# Nanobody design against a Micromonospora DUF2087 protein

The target was a DUF2087 domain-containing protein from unclassified Micromonospora.

Target sequence: MTRYLAADPIVNYHGTLTAWHGMFRVTNNYGTRLALRDPWGNRITCRAGSATVVDMPRLTESRAEVLLLLWNRTVGRVPDTRTRNWLLDQKLIEAVEDRDGFYRLTRLGVMAMDSVYRWHR

Starting nanobody, numbered sequentially along the chain: QVQLVESGGGLVQAGGSLRLSCAASGIEIRLYTMAWYRQDPGKQRALVARISLLGGTSYDDSVKGRFTISRDNAKNTVHLQMNSLKPEDTAVYYCNAEDILTGEQYWGQGTQVTVSS

Predicted starting complex, target first:
């Protein structure tokens, strides 16, 4: 049986604070307002209508572990072919130009990893 | 320089308990799969318990329900709680760290566990 990790919702903030446009993890949903955080500790609150849910792939433990290691190392190899191909297909990682066999997280990959982080601290 | 240092071994009567500790330096264990292995004289090291980066555990069948592996990433330590010890648990126990992306492994020097009847 495949076990998927619990994850917080990810949204794309598009409200009036234009310098903060981009993806965030929803930490609290108060109905008409949301509390948002990003992987770097930035926090905003916004009207719910200022954020749109991002459709995030579900992560198994092995998928999340690879994302965490790549985040901490900036770039790395992904030896397991099945995991590597899945992560590429979901656009969570990308090949590093001019470094054959090395990968880095995409922005979406960082958010996917962040979405499960607090459930497994 | 990476170093894993085991402690907590010793002599204990059957039915007793020990808690092994592994202190790591030179790496952050939060980025490694941690494990305990045992070695009997003349044999290869055998996996006893394993704990993944995200806390998933697995155990050799002979120790399930008696041993518990845990990690404390903030203190950079791994533990093996050994309960209901039996004479057949007697061995040298080793701490292991493995990088799942590269396969690189680090080993401690081992700690002797002796269980008398």
């Amino acid at each position: 049986m495949t076990r998927y990790l619990a994850a917080d919702p990810i949204v794309n903030y598009h409200g009036t604070l234009t310098a903060w446009h981009g993806m965030f993890r929803v930490t609290n949903n108060y109905g008409t307002r949301l509390a948002l955080r990003d992987p770097w500790g930035n926090r905003i609150t916004c009207r719910a209508g200022s954020a749109t849910v991002v459709d995030m792939p579900r992560l198994t433990e092995s998928r999340a572990e690879v994302l965490l290691l790549l985040w901490n190392r900036t770039v790395g190899r992904v030896p397991d072919t099945r995991t590597r191909n899945w992560l590429l297909d979901q656009k969570l990682i990308e090949a590093v130009e001019d470094r054959d066999g090395f990968y880095r997280l995409t922005r979406l990959g960082v958010m996917a990893m962040d979405s499960v982080y607090r459930w497994h601290r | 320089q990476v170093q894993l240092v085991e402690s907590g071994g010793g002599l204990v009567q059957a039915g007793g308990s020990l808690r092994l500790s592994c202190a790591a330096s030179g790496i952050e264990i939060r980025l490694y799969t941690m494990a305990w292995y045992r070695q009997d004289p003349g044999k290869q090291r055998a996996l006893v318990a394993r704990i993944s980066l995200l806390g998933g555990t697995s155990y050799d069948d002979s120790v399930k329900g008696r041993f518990t592996i845990s990690r404390d990433n903030a203190k950079n330590t791994v533990h093996l709680q050994m309960n209901s010890l039996k004479p057949e648990d007697t061995a040298v126990y080793y701490c292991n760290a493995e990088d799942i992306l590269t396969g690189e492994q680090y080993w401690g020097q081992g700690t002797q566990v002796t269980v008398s009847s």

All structures and binding changes described here were computed predictions, with nothing measured in the lab.

## The CDR2 and CDR3 loops

The first candidate carried L53→F in the nanobody's CDR2. The leucine lay against E65 and L69 on a target helix, and its backbone made a hydrogen bond to E65. The modelled interaction got weaker, and the starting design remained the current lead. No reliable binding pose emerged, so the cause was uncertain, though a rigid ring may have been too bulky here.

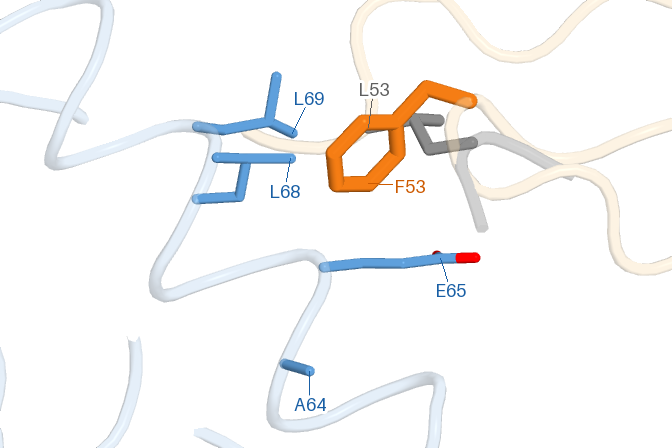
L53→F beside target A64, E65, L68 and L69, with the old side chain gray, the new one orange and target residues blue. These views use one predicted model apiece and draw its polar contacts as dashes; the discussion ignores those that don't recur across predictions.

G103→E added a side chain in CDR3, where the glycine had no consistent contact with the target. Predicted affinity increased, and this candidate became the current lead. The glutamate rested against P79 in a target loop. That small contact may have helped, as may replacing a flexible glycine, but no salt bridge appeared to suggest a role for the charge.

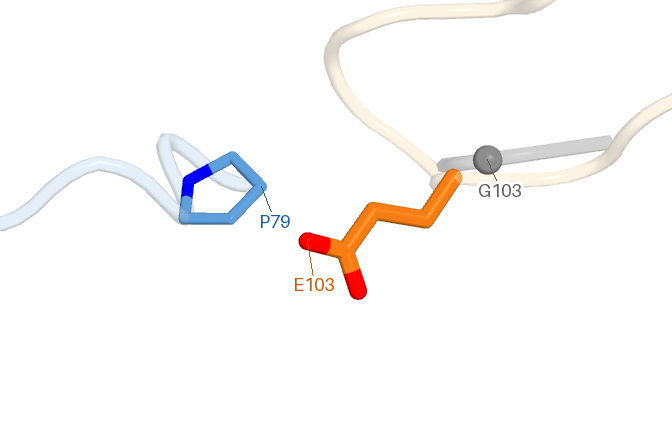
G103→E shown with target P79.

In CDR2, L54→I changed a leucine that touched target E61, A64, E65 and W119 and hydrogen-bonded to E65 through its backbone. The candidate was predicted to bind more weakly and was set aside. Isoleucine reached target L5 and H120 but lost A64 and the hydrogen bond. Branching next to the backbone probably fitted this site less well.

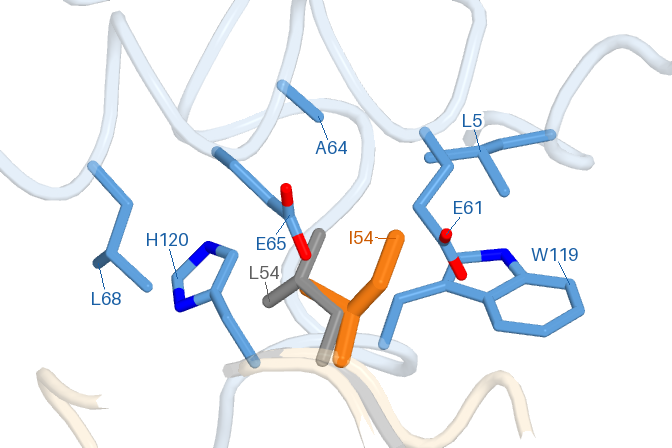
L54→I among target L5, E61, A64, E65, L68, W119 and H120.

L101→F enlarged a CDR3 residue that sat on a hydrophobic patch formed by target V66, L69 and L70. By the model, this candidate was far less likely to bind, and the leucine stayed. The nanobody could not be placed with confidence. One plausible reading was that the patch had room for an aliphatic side chain but not a ring.

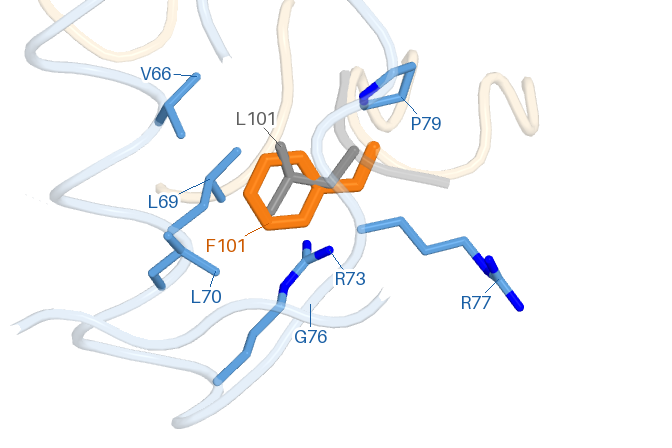
L101→F with target V66, L69, L70, R73, G76, R77 and P79.

## Polar contacts and the surrounding surface

R30→Y replaced the CDR1 arginine that hydrogen-bonded to target N72. The edit was predicted to destabilize the complex and was not kept. Tyrosine only grazed N72, suggesting that its stiff ring could not position a hydrogen-bonding group as the long, flexible arginine had.

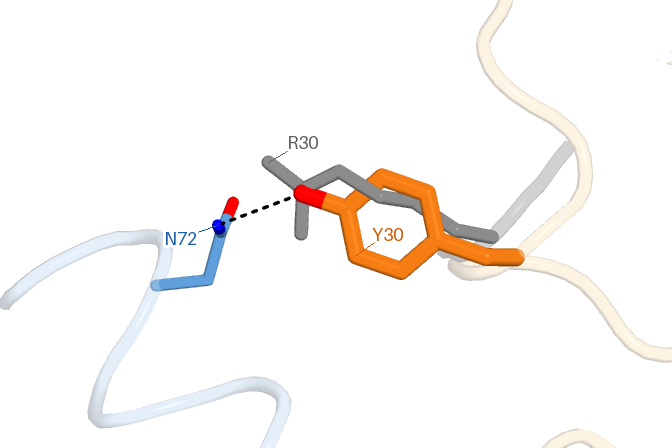
R30→Y next to target N72.

The next candidate carried S52→R, at a CDR2 serine that hydrogen-bonded to target E61 and E65. The modelled interaction got stronger, making G103→E/S52→R the current lead. Arginine lay along those glutamates, formed salt bridges with them and hydrogen-bonded to target S62. Nearby, nanobody I100 gained contact with E65, while L53 and L54 lost their backbone bonds to it and L101 lost contact with target V66. Pairing a positive charge with this acidic stretch apparently outweighed the losses.

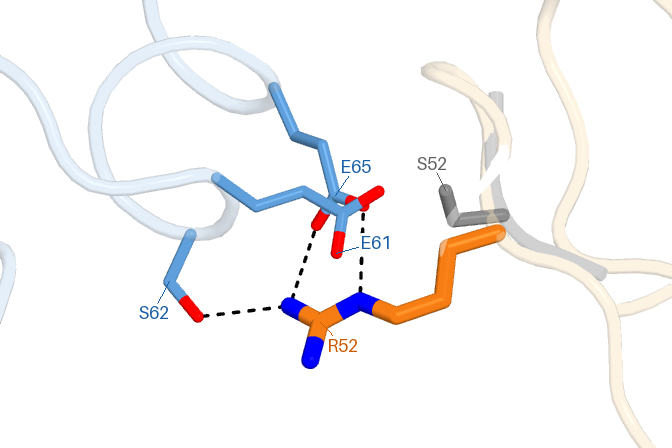
S52→R facing target E61, S62 and E65.

L54→R put an arginine in place of the nanobody leucine that now touched target E61, A64, E65, W119 and H120. Predicted affinity decreased sharply, so the current lead stood. There was no dependable pose to inspect. Despite the neighbouring glutamates, this site probably called for nonpolar packing, and partly burying a charge would have been costly.

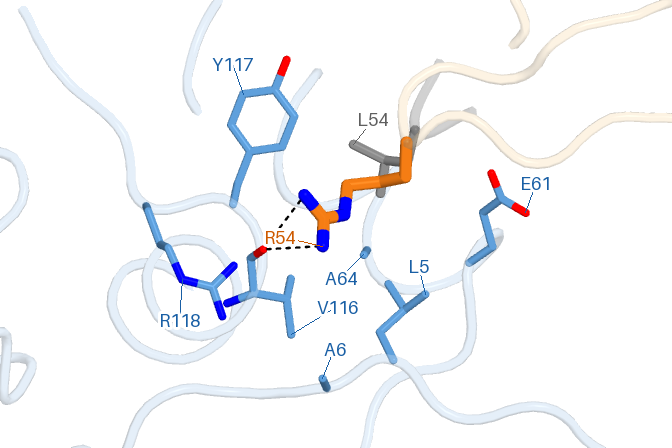
L54→R with target L5, A6, E61, A64, V116, Y117 and R118.

E103→K reversed the charge of the CDR3 glutamate, which by then only brushed target P79. Predicted binding was essentially unchanged, and the glutamate was retained. Lysine found no lasting partner; elsewhere, nanobody L53 picked up target L68 and L54 lost target E61. Since either charge served, the earlier gain at 103 may have come from removing glycine, although the contacts did not settle this.

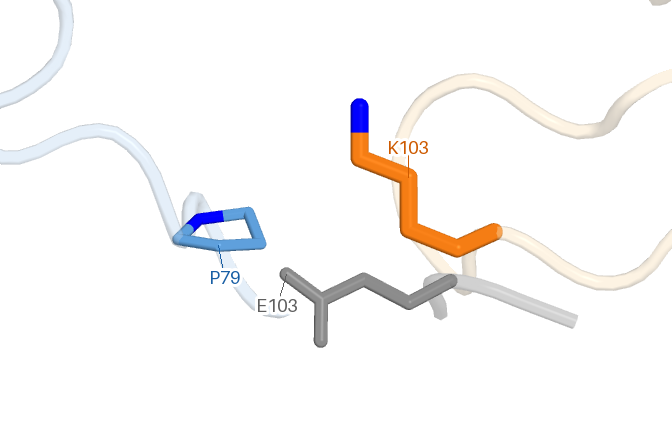
E103→K near target P79.

## CDR2 and the acidic stretch of the helix

R52→N exchanged the nanobody arginine, with its salt bridges to target E61 and E65 and hydrogen bond to S62, for a neutral amide. The candidate was predicted to bind much more weakly and was dropped. Asparagine hydrogen-bonded to E61 and touched E65, but the salt bridges and the S62 bond were gone. The backbone of nanobody L53 regained its bond to E65, while that of G56 lost its bond to E61. Polarity alone seemed a poor substitute for arginine's charge and reach.

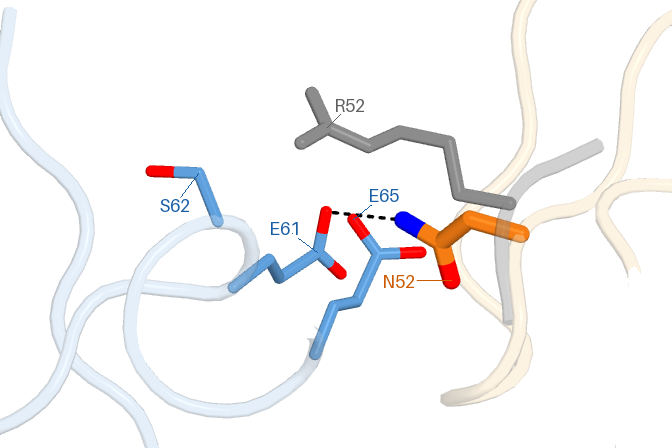
R52→N facing target E61, S62 and E65.

L54→F introduced a ring where the CDR2 leucine met target E61, A64, E65, W119 and H120. This edit was predicted to stabilize the complex, and it joined G103→E/S52→R in the current lead. Phenylalanine kept those contacts, extended to target L5 and L68, and hydrogen-bonded to E61 through its backbone. Nanobody L31 also gained contact with L68. A broad, uncharged ring likely filled the space between the helix and W119 and H120 better than leucine, isoleucine or arginine could.

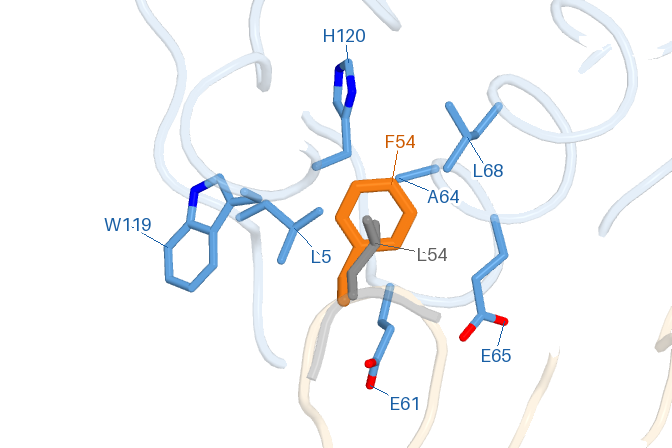
L54→F among target L5, E61, A64, E65, L68, W119 and H120.

## Hydrogen bonds and salt bridges along the helix

R30→T shortened the CDR1 side chain that hydrogen-bonded to target N72. The model rated the candidate less likely to bind, and the arginine remained. Threonine made no stable target contact, and nanobody F54 gained target V116 while losing its backbone bond to E61. As with tyrosine, the missing hydrogen bond at position 30 was a likely cause.

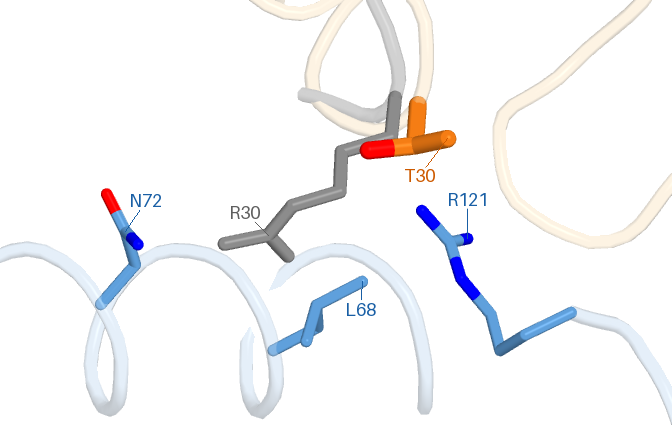
R30→T with target L68, N72 and R121.

R52→T placed a small hydroxyl side chain where the CDR2 arginine engaged target E61, S62 and E65. The modelled interaction got much weaker, and the edit was discarded. Threonine held only a hydrogen bond to E61, and nanobody F54 lost its backbone bond to that residue. Like serine and asparagine, it lacked the length and charge that seemed to suit this site.

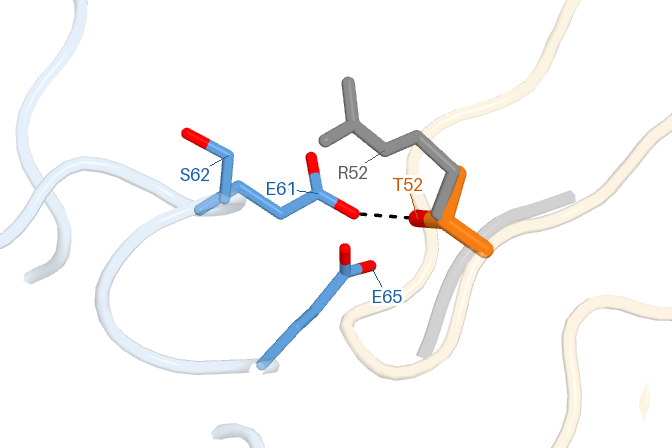
R52→T facing target E61, S62 and E65.

In CDR3, D99→V removed the aspartate that formed a salt bridge with target R73. A large decrease in predicted affinity followed, leaving the current lead in place. Valine touched target L69, which nanobody L31 no longer did, and nanobody E104 took over the pairing with R73. The substitute bridge did not make up the loss, suggesting that the exact placement of the acid mattered.

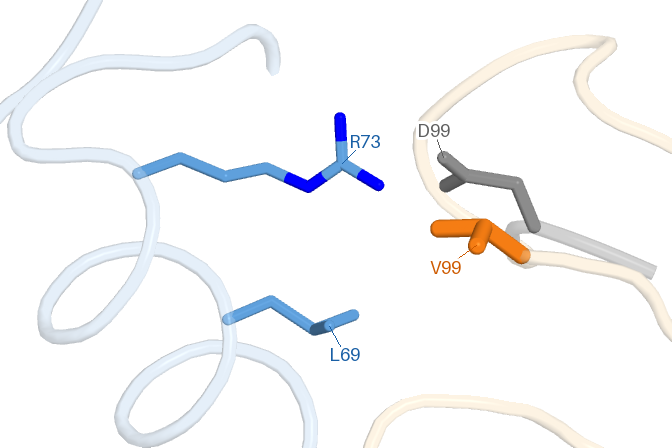
D99→V beside target L69 and R73.

## The helix face under CDR1 and CDR2

L53→I altered the branching of the CDR2 leucine lying on target E65 and L69. The candidate was predicted to bind about as tightly as the current lead and was not adopted. Isoleucine made the same contacts. Together with the phenylalanine result, this suggested that size mattered more than branching here.

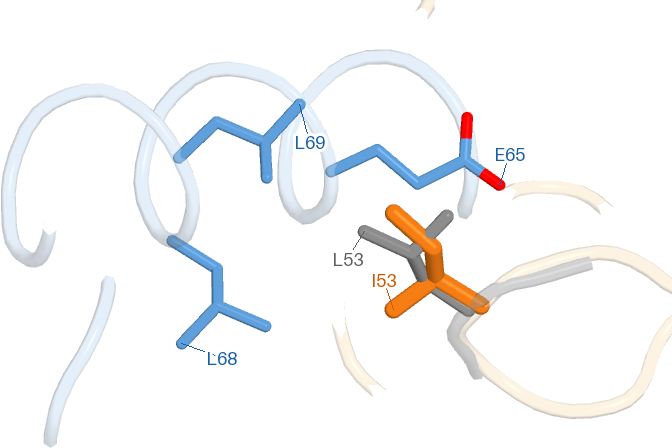
L53→I with target E65, L68 and L69.

L31→F enlarged the CDR1 leucine that covered target L68, L69 and N72. The modelled interaction held about level, so the leucine was kept. Phenylalanine touched the same residues, while nanobody R30 moved its hydrogen bond from N72 to the backbone of target H120. The site appeared to accommodate a ring without gaining from it.

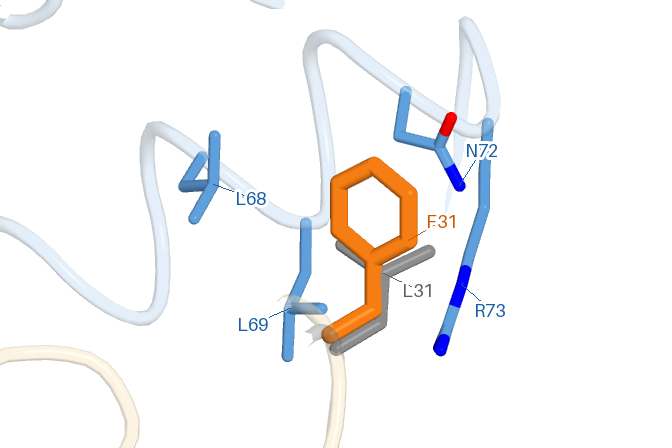
L31→F over target L68, L69, N72 and R73.

R52→K preserved the positive charge of the CDR2 residue that bridged target E61 and E65 and bonded to S62. The edit was predicted to destabilize the complex and was not carried forward. Lysine merely rested against E61, without the salt bridges or hydrogen bond. Charge may explain why it lost less than asparagine or threonine, but spanning the site seemed to need arginine's broad guanidinium group.

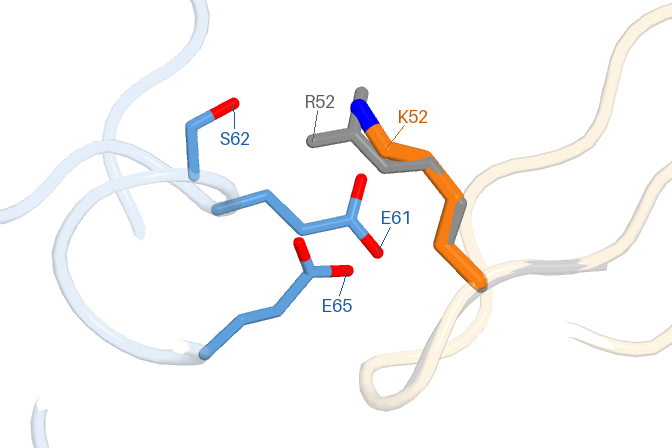
R52→K facing target E61, S62 and E65.

G55→Y added a large side chain to a CDR2 glycine whose backbone hydrogen-bonded to target E61. Predicted affinity showed no clear change, and the glycine stayed. Tyrosine kept the backbone bond and added no contacts, so this position probably contributed through its main chain.

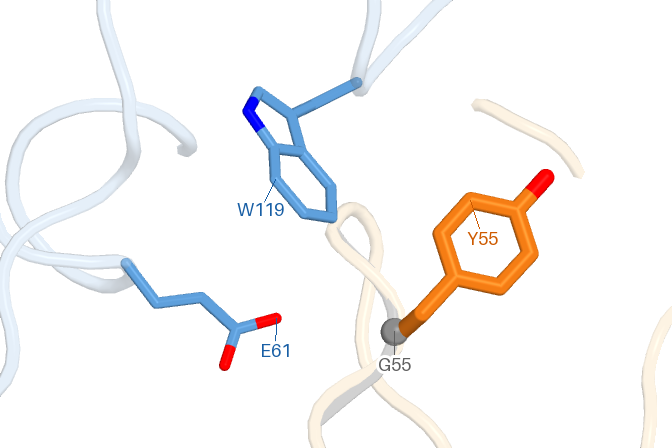
G55→Y near target E61 and W119.

## The resulting design and the target's preferences

The best design overall carried S52→R/L54→F/G103→E. It had a confidently modelled interface and was predicted to bind far more tightly than the starting nanobody.

Its sequence: QVQLVESGGGLVQAGGSLRLSCAASGIEIRLYTMAWYRQDPGKQRALVARIRLFGGTSYDDSVKGRFTISRDNAKNTVHLQMNSLKPEDTAVYYCNAEDILTEEQYWGQGTQVTVSS

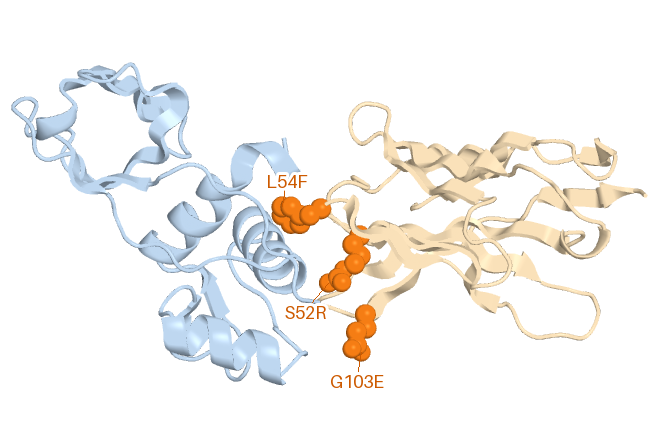
The whole final complex, with the target pale blue, the nanobody pale orange and side chains that differ from the start as orange spheres.

The predictions favored a binder that covered the target helix from E61 to R73, with complementary charges at either end and nonpolar packing between. At the acidic end, they favored arginine at nanobody position 52, paired with target E61 and E65, alongside backbone hydrogen bonds from positions 54 to 56 to E61. At the other end, they favored aspartate at 99 against target R73 and arginine at 30 near target N72.

Among the packing positions, phenylalanine did best at nanobody position 54, reaching target L5, A64, L68, W119 and H120. Around target L69, the model favored leucine or isoleucine at 53, leucine at 101, and leucine or phenylalanine at 31; nanobody I100 also packed there but was never varied. Position 55 tolerated tyrosine, and 103 did about equally well with glutamate or lysine, with glutamate preferred to glycine.

The changes to avoid, by the model, were phenylalanine at 53 or 101, arginine or isoleucine at 54, lysine or short neutral residues at 52, tyrosine or threonine at 30, and valine in place of the acid at 99.